The target is the lichenan-specific phosphotransferase enzyme IIA component from Bacillota.

Target sequence: MEILSMEQIVMELVVNGGNARSKAMAAIKAAKGGDFELAKEKIKEANEALNKAHDFQTSLIQKEAAGESLEISLLMVHAQDHLMNAMTVRDLAKEMVSMYEEFRK

Starting nanobody, numbered sequentially along the chain: QVQLQESGGGLVQPGGSLRLSCAASGFTSSGSMDSWVRQAPGEGREWVSTIFRSSGRPYYADSVKGRFTIARDNVKNTLYLLMDSLKSDDTAVYYCARMDGNPVGQDYWGQGTQVTVSS

This is the structural model for those sequences.
């Protein structure tokens, strides 16, 4: 079992959240240009980044379940905000891609 | 008021080296995490490296591990990225970023410095 520090978890949440948000925005751009195959690929990439971030959150749950006392810092809260924003952007990007595809009919 | 300014970019041949600098001003002591992020033409932003202020511990993307070194000079309040063994796919605009732990959740970004690796 790999030992994860709070620093490593913060870093992974911010990085994977940022990657996911970037890919979601790229999906919207692709849909605006009519490339719906690329848009769907970018959504898939965003989902993969969010899944990686979720794995790091799961490690926190496992530490707490094992009886570890977790110290929550403002930096960790900020990292969670990055992740939550990325999830919201991904969800909206999926809807926007669908809207662009429908409007082209 | 918080400002980040990158410098040290330029044109270099494959296998060459560059040192990027990011000067920070206007920060309180709340900055916790300094990062380099790059963006190649037509691509999204890609995380490169991070260093935490308290531990001094560096982290690297797999694509640059072993080739790049992040360092921070707390006296000069300057972040560095030492890039060795540069490849053509390292060509990008490199940004520094700081997450300061402010309750309102602001990240601060520089304007970027261009690195071009060309054979």
């Amino acid at each position: 079992m790999e030992i994860l520090s709070m620093e490593q978890i913060v870093m992974e949440l911010v990085v994977n959240g940022g990657n996911a948000r970037s890919k979601a925005m790229a999906a919207i751009k692709a849909a605006k240009g009519g490339d719906f195959e690329l848009a769907k690929e970018k959504i898939k990439e965003a989902n993969e980044a969010l899944n990686k971030a979720h794995d790091f959150q799961t490690s926190l749950i496992q530490k707490e379940a094992a009886g570890e006392s977790l110290e929550i810092s403002l930096l960790m809260v900020h990292a969670q905000d990055h992740l939550m924003n990325a999830m919201t952007v991904r969800d909206l990007a999926k809807e926007m891609v669908s809207m662009y595809e429908e409007f082209r009919k | 008021q918080v400002q980040l300014q990158e410098s040290g970019g330029g044109l270099v041949q494959p296998g060459g080296s560059l040192r990027l600098s990011c000067a920070a001003s206007g920060f309180t002591s709340s900055g916790s995490m300094d990062s380099w992020v790059r963006q190649a033409p037509g691509e999204g932003r890609e995380w490169v490296s991070t260093i935490f202020r308290s531990s001094g511990r560096p982290y690297y993307a797999d694509s640059v591990k072993g080739r790049f070194t992040i360092a921070r000079d707390n006296v000069k309040n300057t972040l560095y990225l030492l890039m060795d063994s540069l490849k053509s796919d390292d060509t990008a605009v490199y940004y520094c970023a700081r997450m300061d732990g402010n309750p309102v959740g602001q990240d601060y970004w520089g304007q970027g410095t261009q690195v071009t690796v060309s054979s």

Every structure and effect described here is a computational prediction rather than a measurement.

## Step 1: F52Y and G105A

Swapping in F52Y and G105A is predicted to weaken binding. In the starting nanobody, Phe52 of CDR2 rests against target Glu7, Val10, Met11 and Leu75, while the backbone of Gly105 in CDR3 hydrogen-bonds to target His78. A tyrosine hydroxyl may suit that largely greasy patch poorly, but the variant cannot be placed reliably, and either swap could be responsible. The starting design remains the current lead.

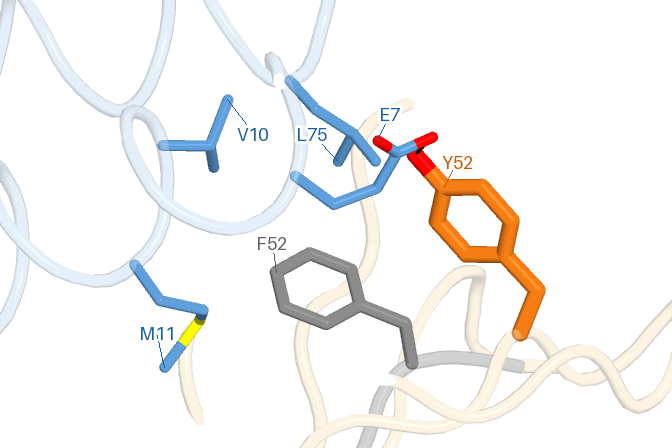
F52Y is shown with the old side chain in gray, the new one in orange, and target Glu7, Val10, Met11 and Leu75 in blue. Dashes in these pictures mark polar contacts in a single prediction; the text counts only contacts that most of the models share.

## Step 2: T50F and M99Q

With T50F and M99Q, predicted affinity decreases. The lead's Thr50, in CDR2, grazes target Met11, and its Met99, in CDR3, lies against target Val14. The variant has no dependable binding geometry. A large ring might crowd the first site, and a polar amide is a less natural partner for valine than methionine is.

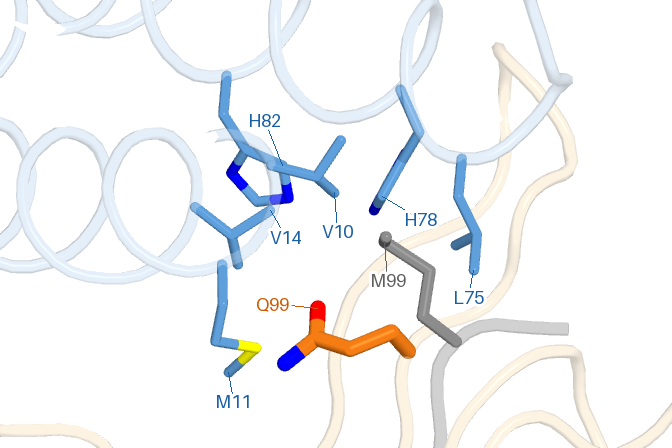
M99Q is shown with target Val10, Met11, Val14 and Leu75.

## Step 3: R57K and M99H

The pair R57K and M99H lowers predicted affinity. Arg57 in the lead's CDR2 forms a salt bridge with target Glu7. Lysine keeps the charge with a shorter reach, while histidine replaces the flexible chain beside target Val14 with a rigid, polar ring. The modelled complex is too uncertain to show which matters.

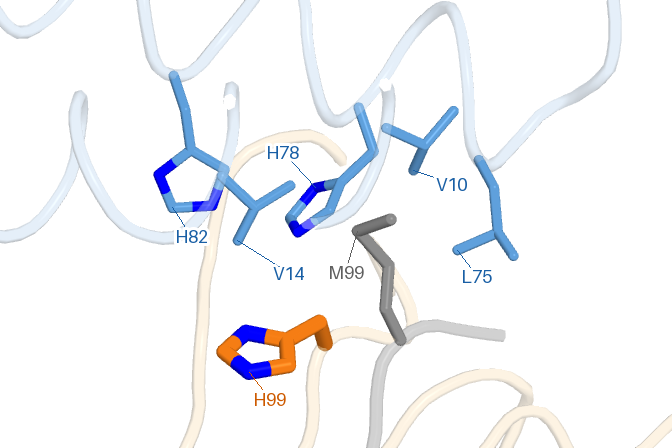
M99H appears beside target Val10, Val14, Leu75 and His78.

## Step 4: S32T and M33L

Two CDR1 swaps, S32T and M33L, are predicted to weaken binding. In the lead, Ser32 sits against target Leu75 and Met33 only brushes target Val10. Both changes are conservative, yet the variant finds no convincing position on the target. The contacts do not explain the loss.

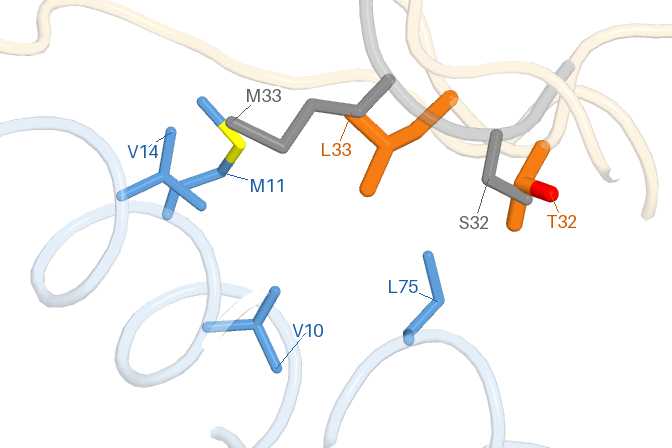
S32T and M33L are drawn with target Val10, Met11, Val14 and Leu75.

## Step 5: M99Q and D107S

Predicted affinity falls when M99Q is combined with D107S. The lead's Asp107, in CDR3, hydrogen-bonds to target His78 and His82. Serine is shorter and uncharged, so it probably cannot span both histidines, although the new contacts are unresolved. Since M99Q also featured in step 2, the loss cannot be assigned to serine alone.

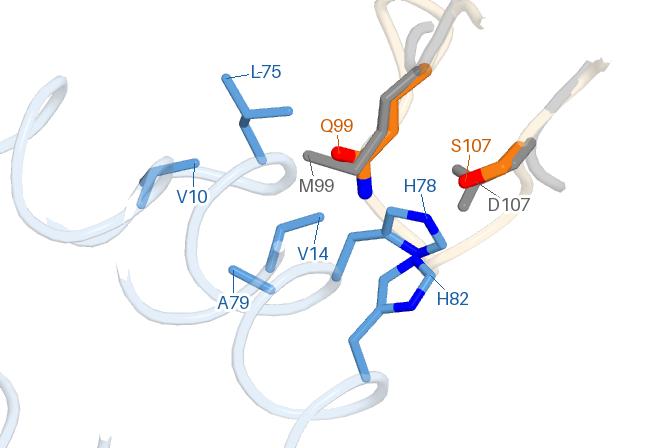
M99Q and D107S are laid onto the earlier design's pose, near target Val14, His78 and His82.

## Step 6: Y59F and G105S

Together, Y59F and G105S leave predicted affinity about the same. Phe59 in CDR2 covers target Gln8 and Met11 as tyrosine does, suggesting that the ring supplies this contact. Binder Ser105 loses glycine's backbone hydrogen bond to target His78, and the salt bridge from binder Arg57 to target Glu7 also disappears. Neither bond therefore seems indispensable. The swaps are not carried forward.

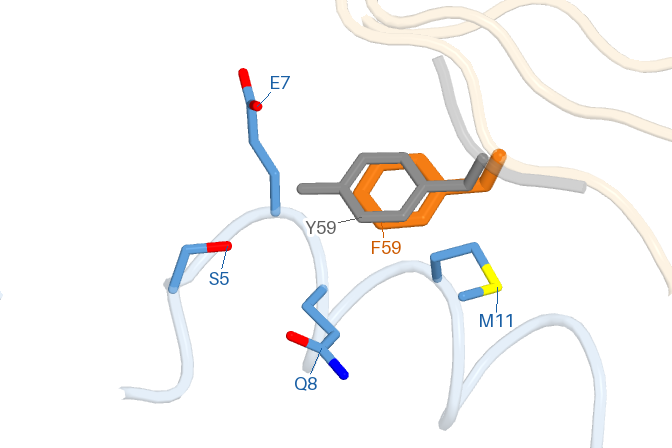
Y59F is shown with target Ser5, Glu7, Gln8 and Met11.

## Step 7: S54E and Q106T

S54E with Q106T makes little difference to predicted binding. Ser54 in CDR2 just reaches target Glu7, and the glutamate replacing it makes no lasting contact. Position 106 in CDR3 engages the target with neither side chain. Both sites appear peripheral, and the current lead stays as it is.

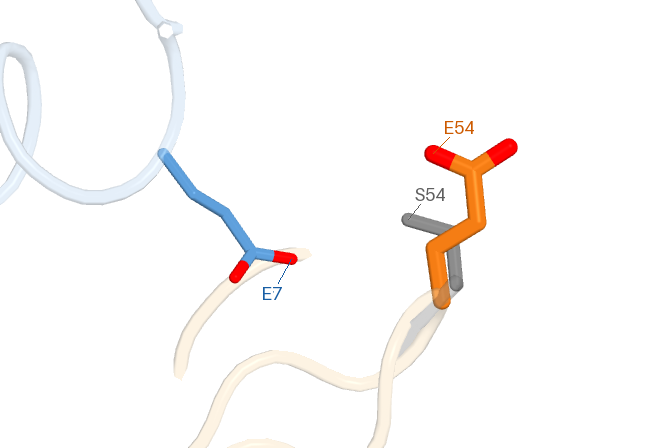
S54E is drawn with target Glu7.

## Step 8: S55N and M99E

Introducing S55N and M99E decreases predicted affinity. Ser55 in the lead's CDR2 hydrogen-bonds to target Glu7, a geometry that asparagine may not reproduce. Glutamate at binder position 99 would bring a charge against target Val14, where shedding water is costly. Both explanations are inferences, because the variant has no trustworthy placement.

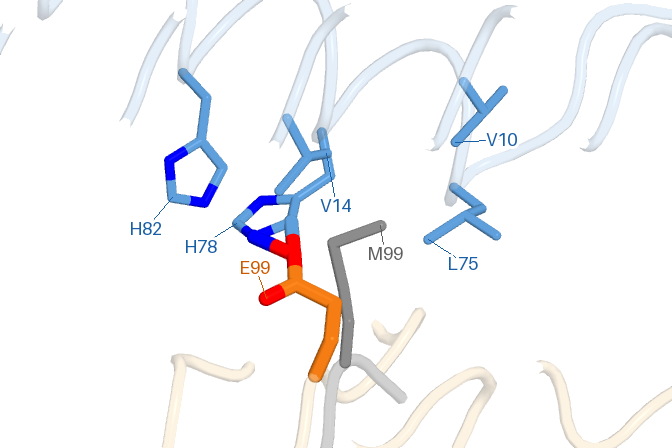
M99E appears with target Val10, Val14, Leu75 and His78.

## Step 9: R57G and G101R

The swaps R57G and G101R are predicted to weaken binding. The first removes the side chain that pairs with target Glu7 and may loosen CDR2. The second puts a long, charged residue in CDR3 where glycine skims target Leu74. No clear complex emerges, but step 6 suggests that losing the salt bridge is not the whole explanation.

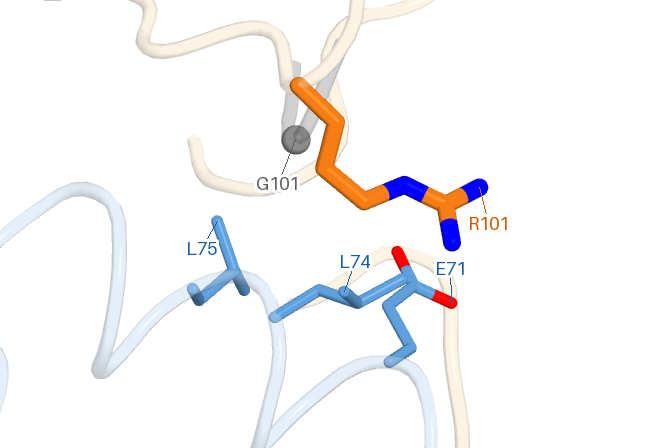
G101R is shown with target Glu71, Leu74 and Leu75.

## Step 10: M33L and F52L

Combining M33L with F52L reduces predicted affinity. Leucine keeps binder position 52 hydrophobic but offers less surface than phenylalanine to target Glu7, Val10, Met11 and Leu75. Poorer filling of that site is plausible, though the variant's orientation is uncertain and the effect of M33L is not separated.

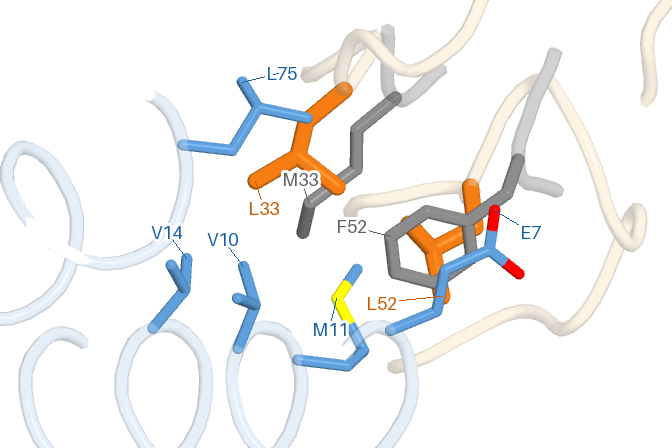
F52L and M33L are drawn with target Glu7, Val10, Met11 and Leu75.

## Step 11: M33L and F52R

Combining M33L with F52R increases predicted affinity greatly, and this variant becomes the current lead. Binder Arg52 lies along target Glu7, forms a salt bridge with it and hydrogen-bonds to target Ser69. Binder Leu33 now nestles against target Glu7, Val10 and Leu75, taking over much of the surface that phenylalanine covered.

The whole nanobody shifts. Its Ser35 meets target Met11, its framework Val37 meets target Val15, and its Arg45 gains a backbone hydrogen bond to target Asn19. In exchange, binder Trp47 leaves target Val15, and binder Ser55 and Arg57 give up their bonds to target Glu7.

This variant differs from that of step 10 only at position 52, so arginine is clearly favored over leucine there. Whether it needs Leu33 is untested, but the two appear to divide the work, with one pairing the charge and the other covering the hydrophobic patch.

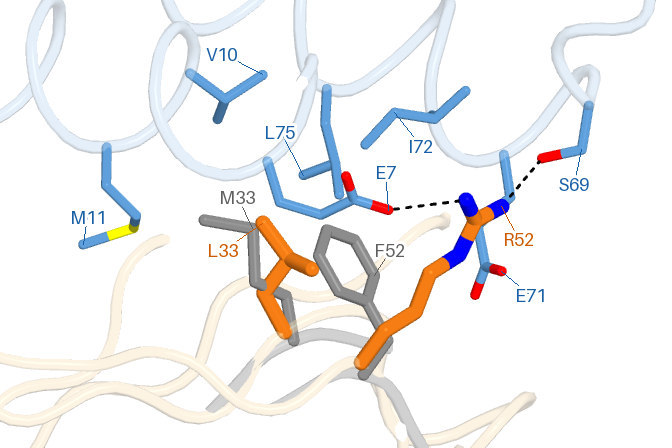
F52R and M33L are shown with the old binder laid onto the new pose, near target Glu7, Val10, Ser69 and Leu75.

## Step 12: R52I and M99E

Against the new lead, R52I and M99E are predicted to weaken binding severely. Isoleucine can make neither arginine's salt bridge to target Glu7 nor its hydrogen bond to target Ser69. Binder Met99 now touches target Met11 as well as Val14, an unwelcoming setting for a carboxylate. Either change could explain why the variant has no credible placement.

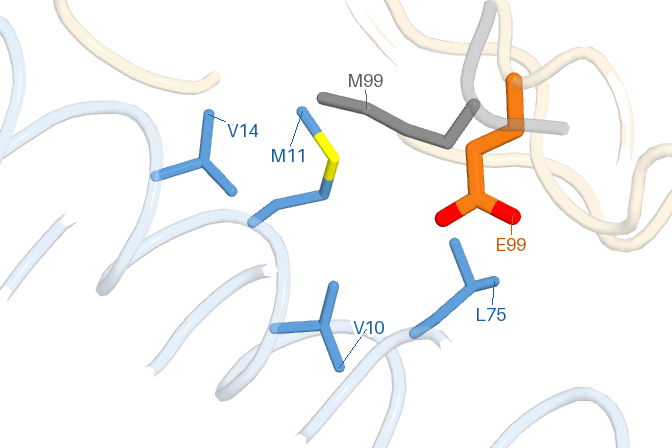
M99E is laid onto the earlier design's pose, beside target Val10, Met11, Val14 and Leu75.

## Step 13: L33V and D107Q

With L33V and D107Q, predicted affinity drops sharply. The new contacts cannot be read with confidence, but valine may be too short to replace leucine against target Glu7, Val10 and Leu75. Glutamine lengthens and neutralizes the side chain that links target His78 and His82, which could disturb both hydrogen bonds.

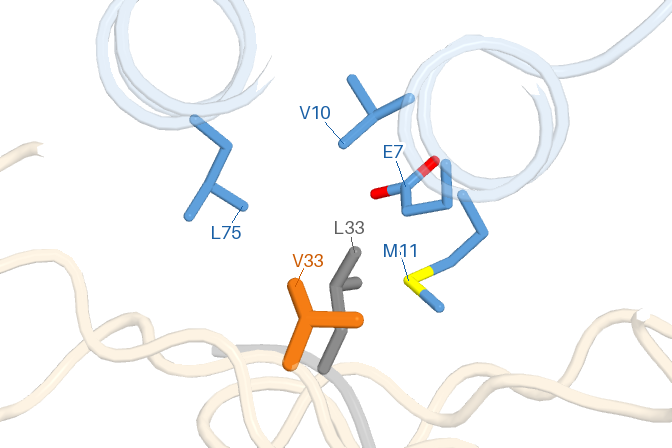
L33V appears with target Glu7, Val10, Met11 and Leu75.

## Step 14: T50S and D107Y

T50S and D107Y together lower predicted affinity. Binder Tyr107 leans on target Val14, His78 and His82 but lacks aspartate's hydrogen bonds to the histidines. Binder Ser50 keeps a faint contact with target Met11 and loses an equally faint one with Glu7. The likelier cause is that ring packing does not repay the lost polar bonds, although the swaps are not tested separately.

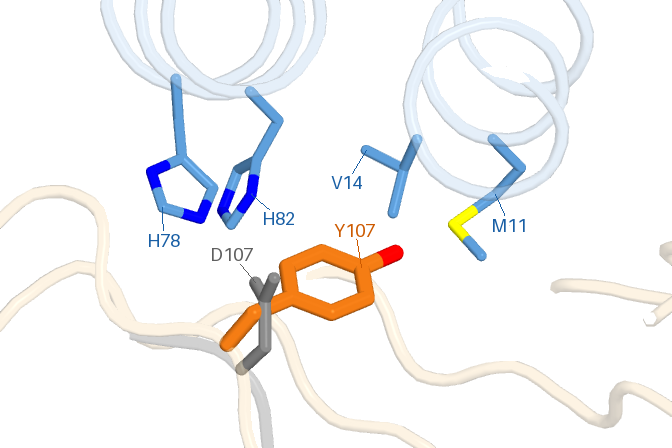
D107Y is drawn with target Met11, Val14, His78 and His82.

## Step 15: T50K and Y59V

The pair T50K and Y59V brings a large decrease in predicted affinity. The lead's Tyr59 lies across target Ser5 and Glu7 and hydrogen-bonds to the latter, and valine has neither its reach nor its hydroxyl. Lysine might seem a good partner for target Glu7, but it may fit poorly beside target Met11. Without a reliable complex, the cause stays open.

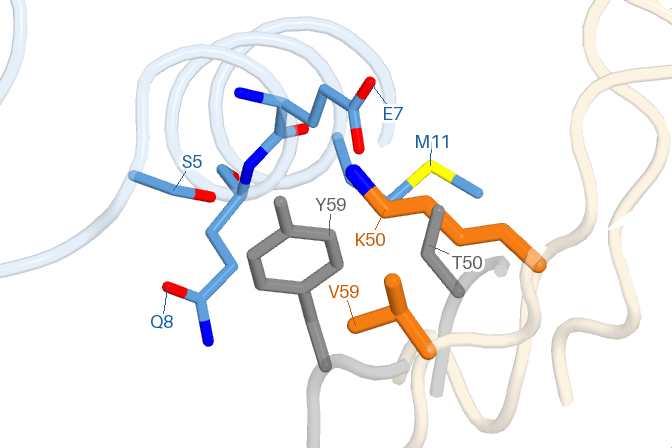
Y59V and T50K are shown with target Ser5, Glu7, Gln8 and Met11.

## Step 16: L33V and D107Y

Pairing L33V with D107Y is predicted to weaken binding greatly. Binder Tyr107 still allows a defined complex in step 14, whereas here none is found. Taken with step 13, this suggests that shortening binder Leu33 is costly, probably because it loosens the packing against target Val10 and Leu75.

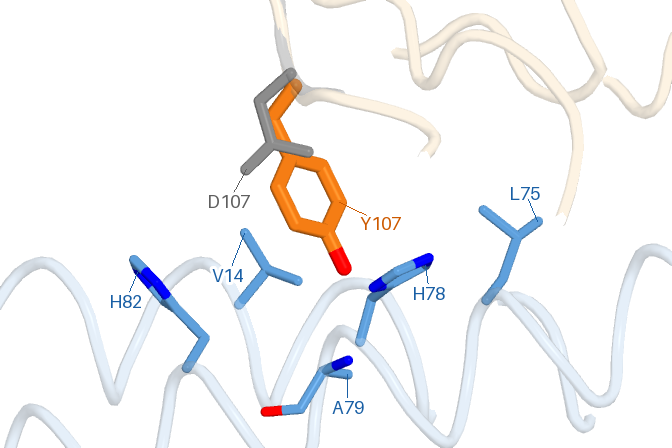
D107Y appears beside target Val14, Leu75, His78 and His82.

## Step 17: S35G and T50I

After S35G and T50I, predicted affinity is far lower. Glycine in CDR1 gives up serine's contact with target Met11, while binder Ile50 presses on target Glu7 and Met11. In the framework, Trp47 gains a hydrogen bond to target Glu12, but Val37 parts from target Val15. A gap at binder position 35, extra bulk at 50, or both may unsettle the fit along the helix.

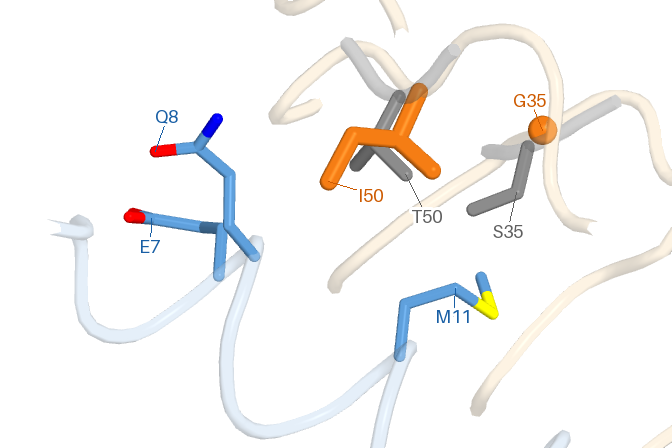
T50I and S35G are drawn with target Glu7, Gln8 and Met11.

## Step 18: M99E and P103F

Two CDR3 swaps, M99E and P103F, cut predicted affinity steeply. The lead's Pro103 only grazes target Leu74, but its rigid ring may shape the loop. Glutamate again replaces the methionine that faces target Met11 and Val14. The variant has no settled position on the target, as with every replacement of binder Met99 tried, though each comes with a second swap.

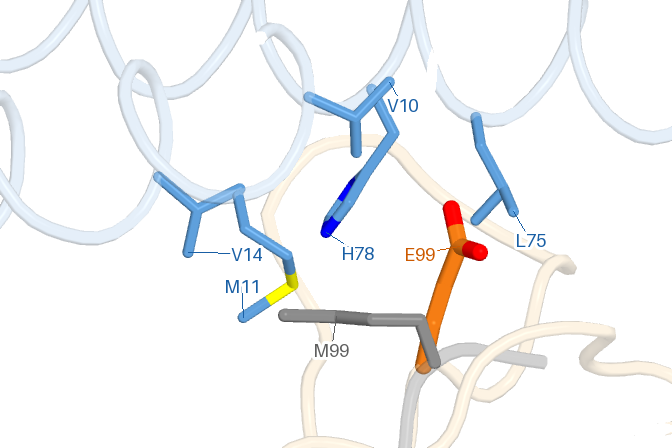
M99E is laid onto the earlier design's pose, with target Val10, Met11, Val14 and His78.

## Step 19: S35A and Y59F

S35A with Y59F is predicted to strengthen binding, and both are carried forward. Binder Ala35 keeps the contact with target Met11, while binder Phe59 stays against target Ser5 and Glu7 without tyrosine's hydrogen bond. Each swap removes a hydroxyl and preserves the packing. A methyl group plausibly suits methionine better than a polar side chain does, but neither swap can take the credit alone.

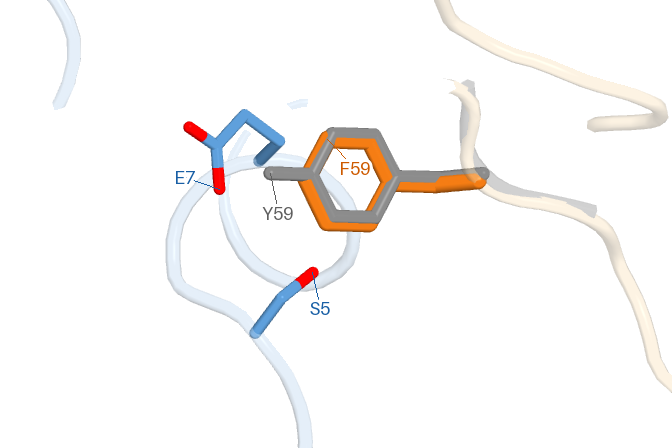
Y59F is shown with target Ser5 and Glu7.

## What the target wants

The best design overall carries M33L, S35A, F52R and Y59F. Its predicted affinity is far above that of the start, and its interface is modelled with moderate confidence.

Final sequence: QVQLQESGGGLVQPGGSLRLSCAASGFTSSGSLDAWVRQAPGEGREWVSTIRRSSGRPFYADSVKGRFTIARDNVKNTLYLLMDSLKSDDTAVYYCARMDGNPVGQDYWGQGTQVTVSS

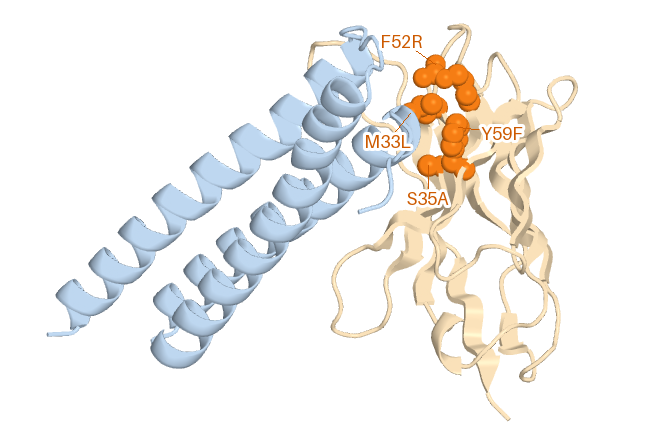
The final complex shows the target in pale blue and the binder in pale orange, with side chains that differ from the start as orange spheres.

The predictions favor a hydrophobic center flanked by polar anchors. At the center, binder Leu33 covers target Val10 and Leu75, while a small Ala35 and a flexible, nonpolar Met99 join binder Trp47 and Thr50 around target Met11. One anchor is the salt bridge from binder Arg52 to target Glu7, with an aromatic ring at binder position 59 alongside. The other is binder Asp107, hydrogen-bonded to target His78 and His82. The framework extends the interface, with Val37 on target Val15 and Arg45 making a backbone hydrogen bond to target Asn19. Binder Asp62 lies near the like-charged target Glu2, a possible liability that remains untested.

The predictions disfavor variants that put polar or charged residues at binder position 99, shorten Leu33 to valine, replace Asp107, make position 52 aliphatic, strip the side chain from position 35 or add bulk at 50. Because the swaps come in pairs, these preferences are best supported where they recur with different partners.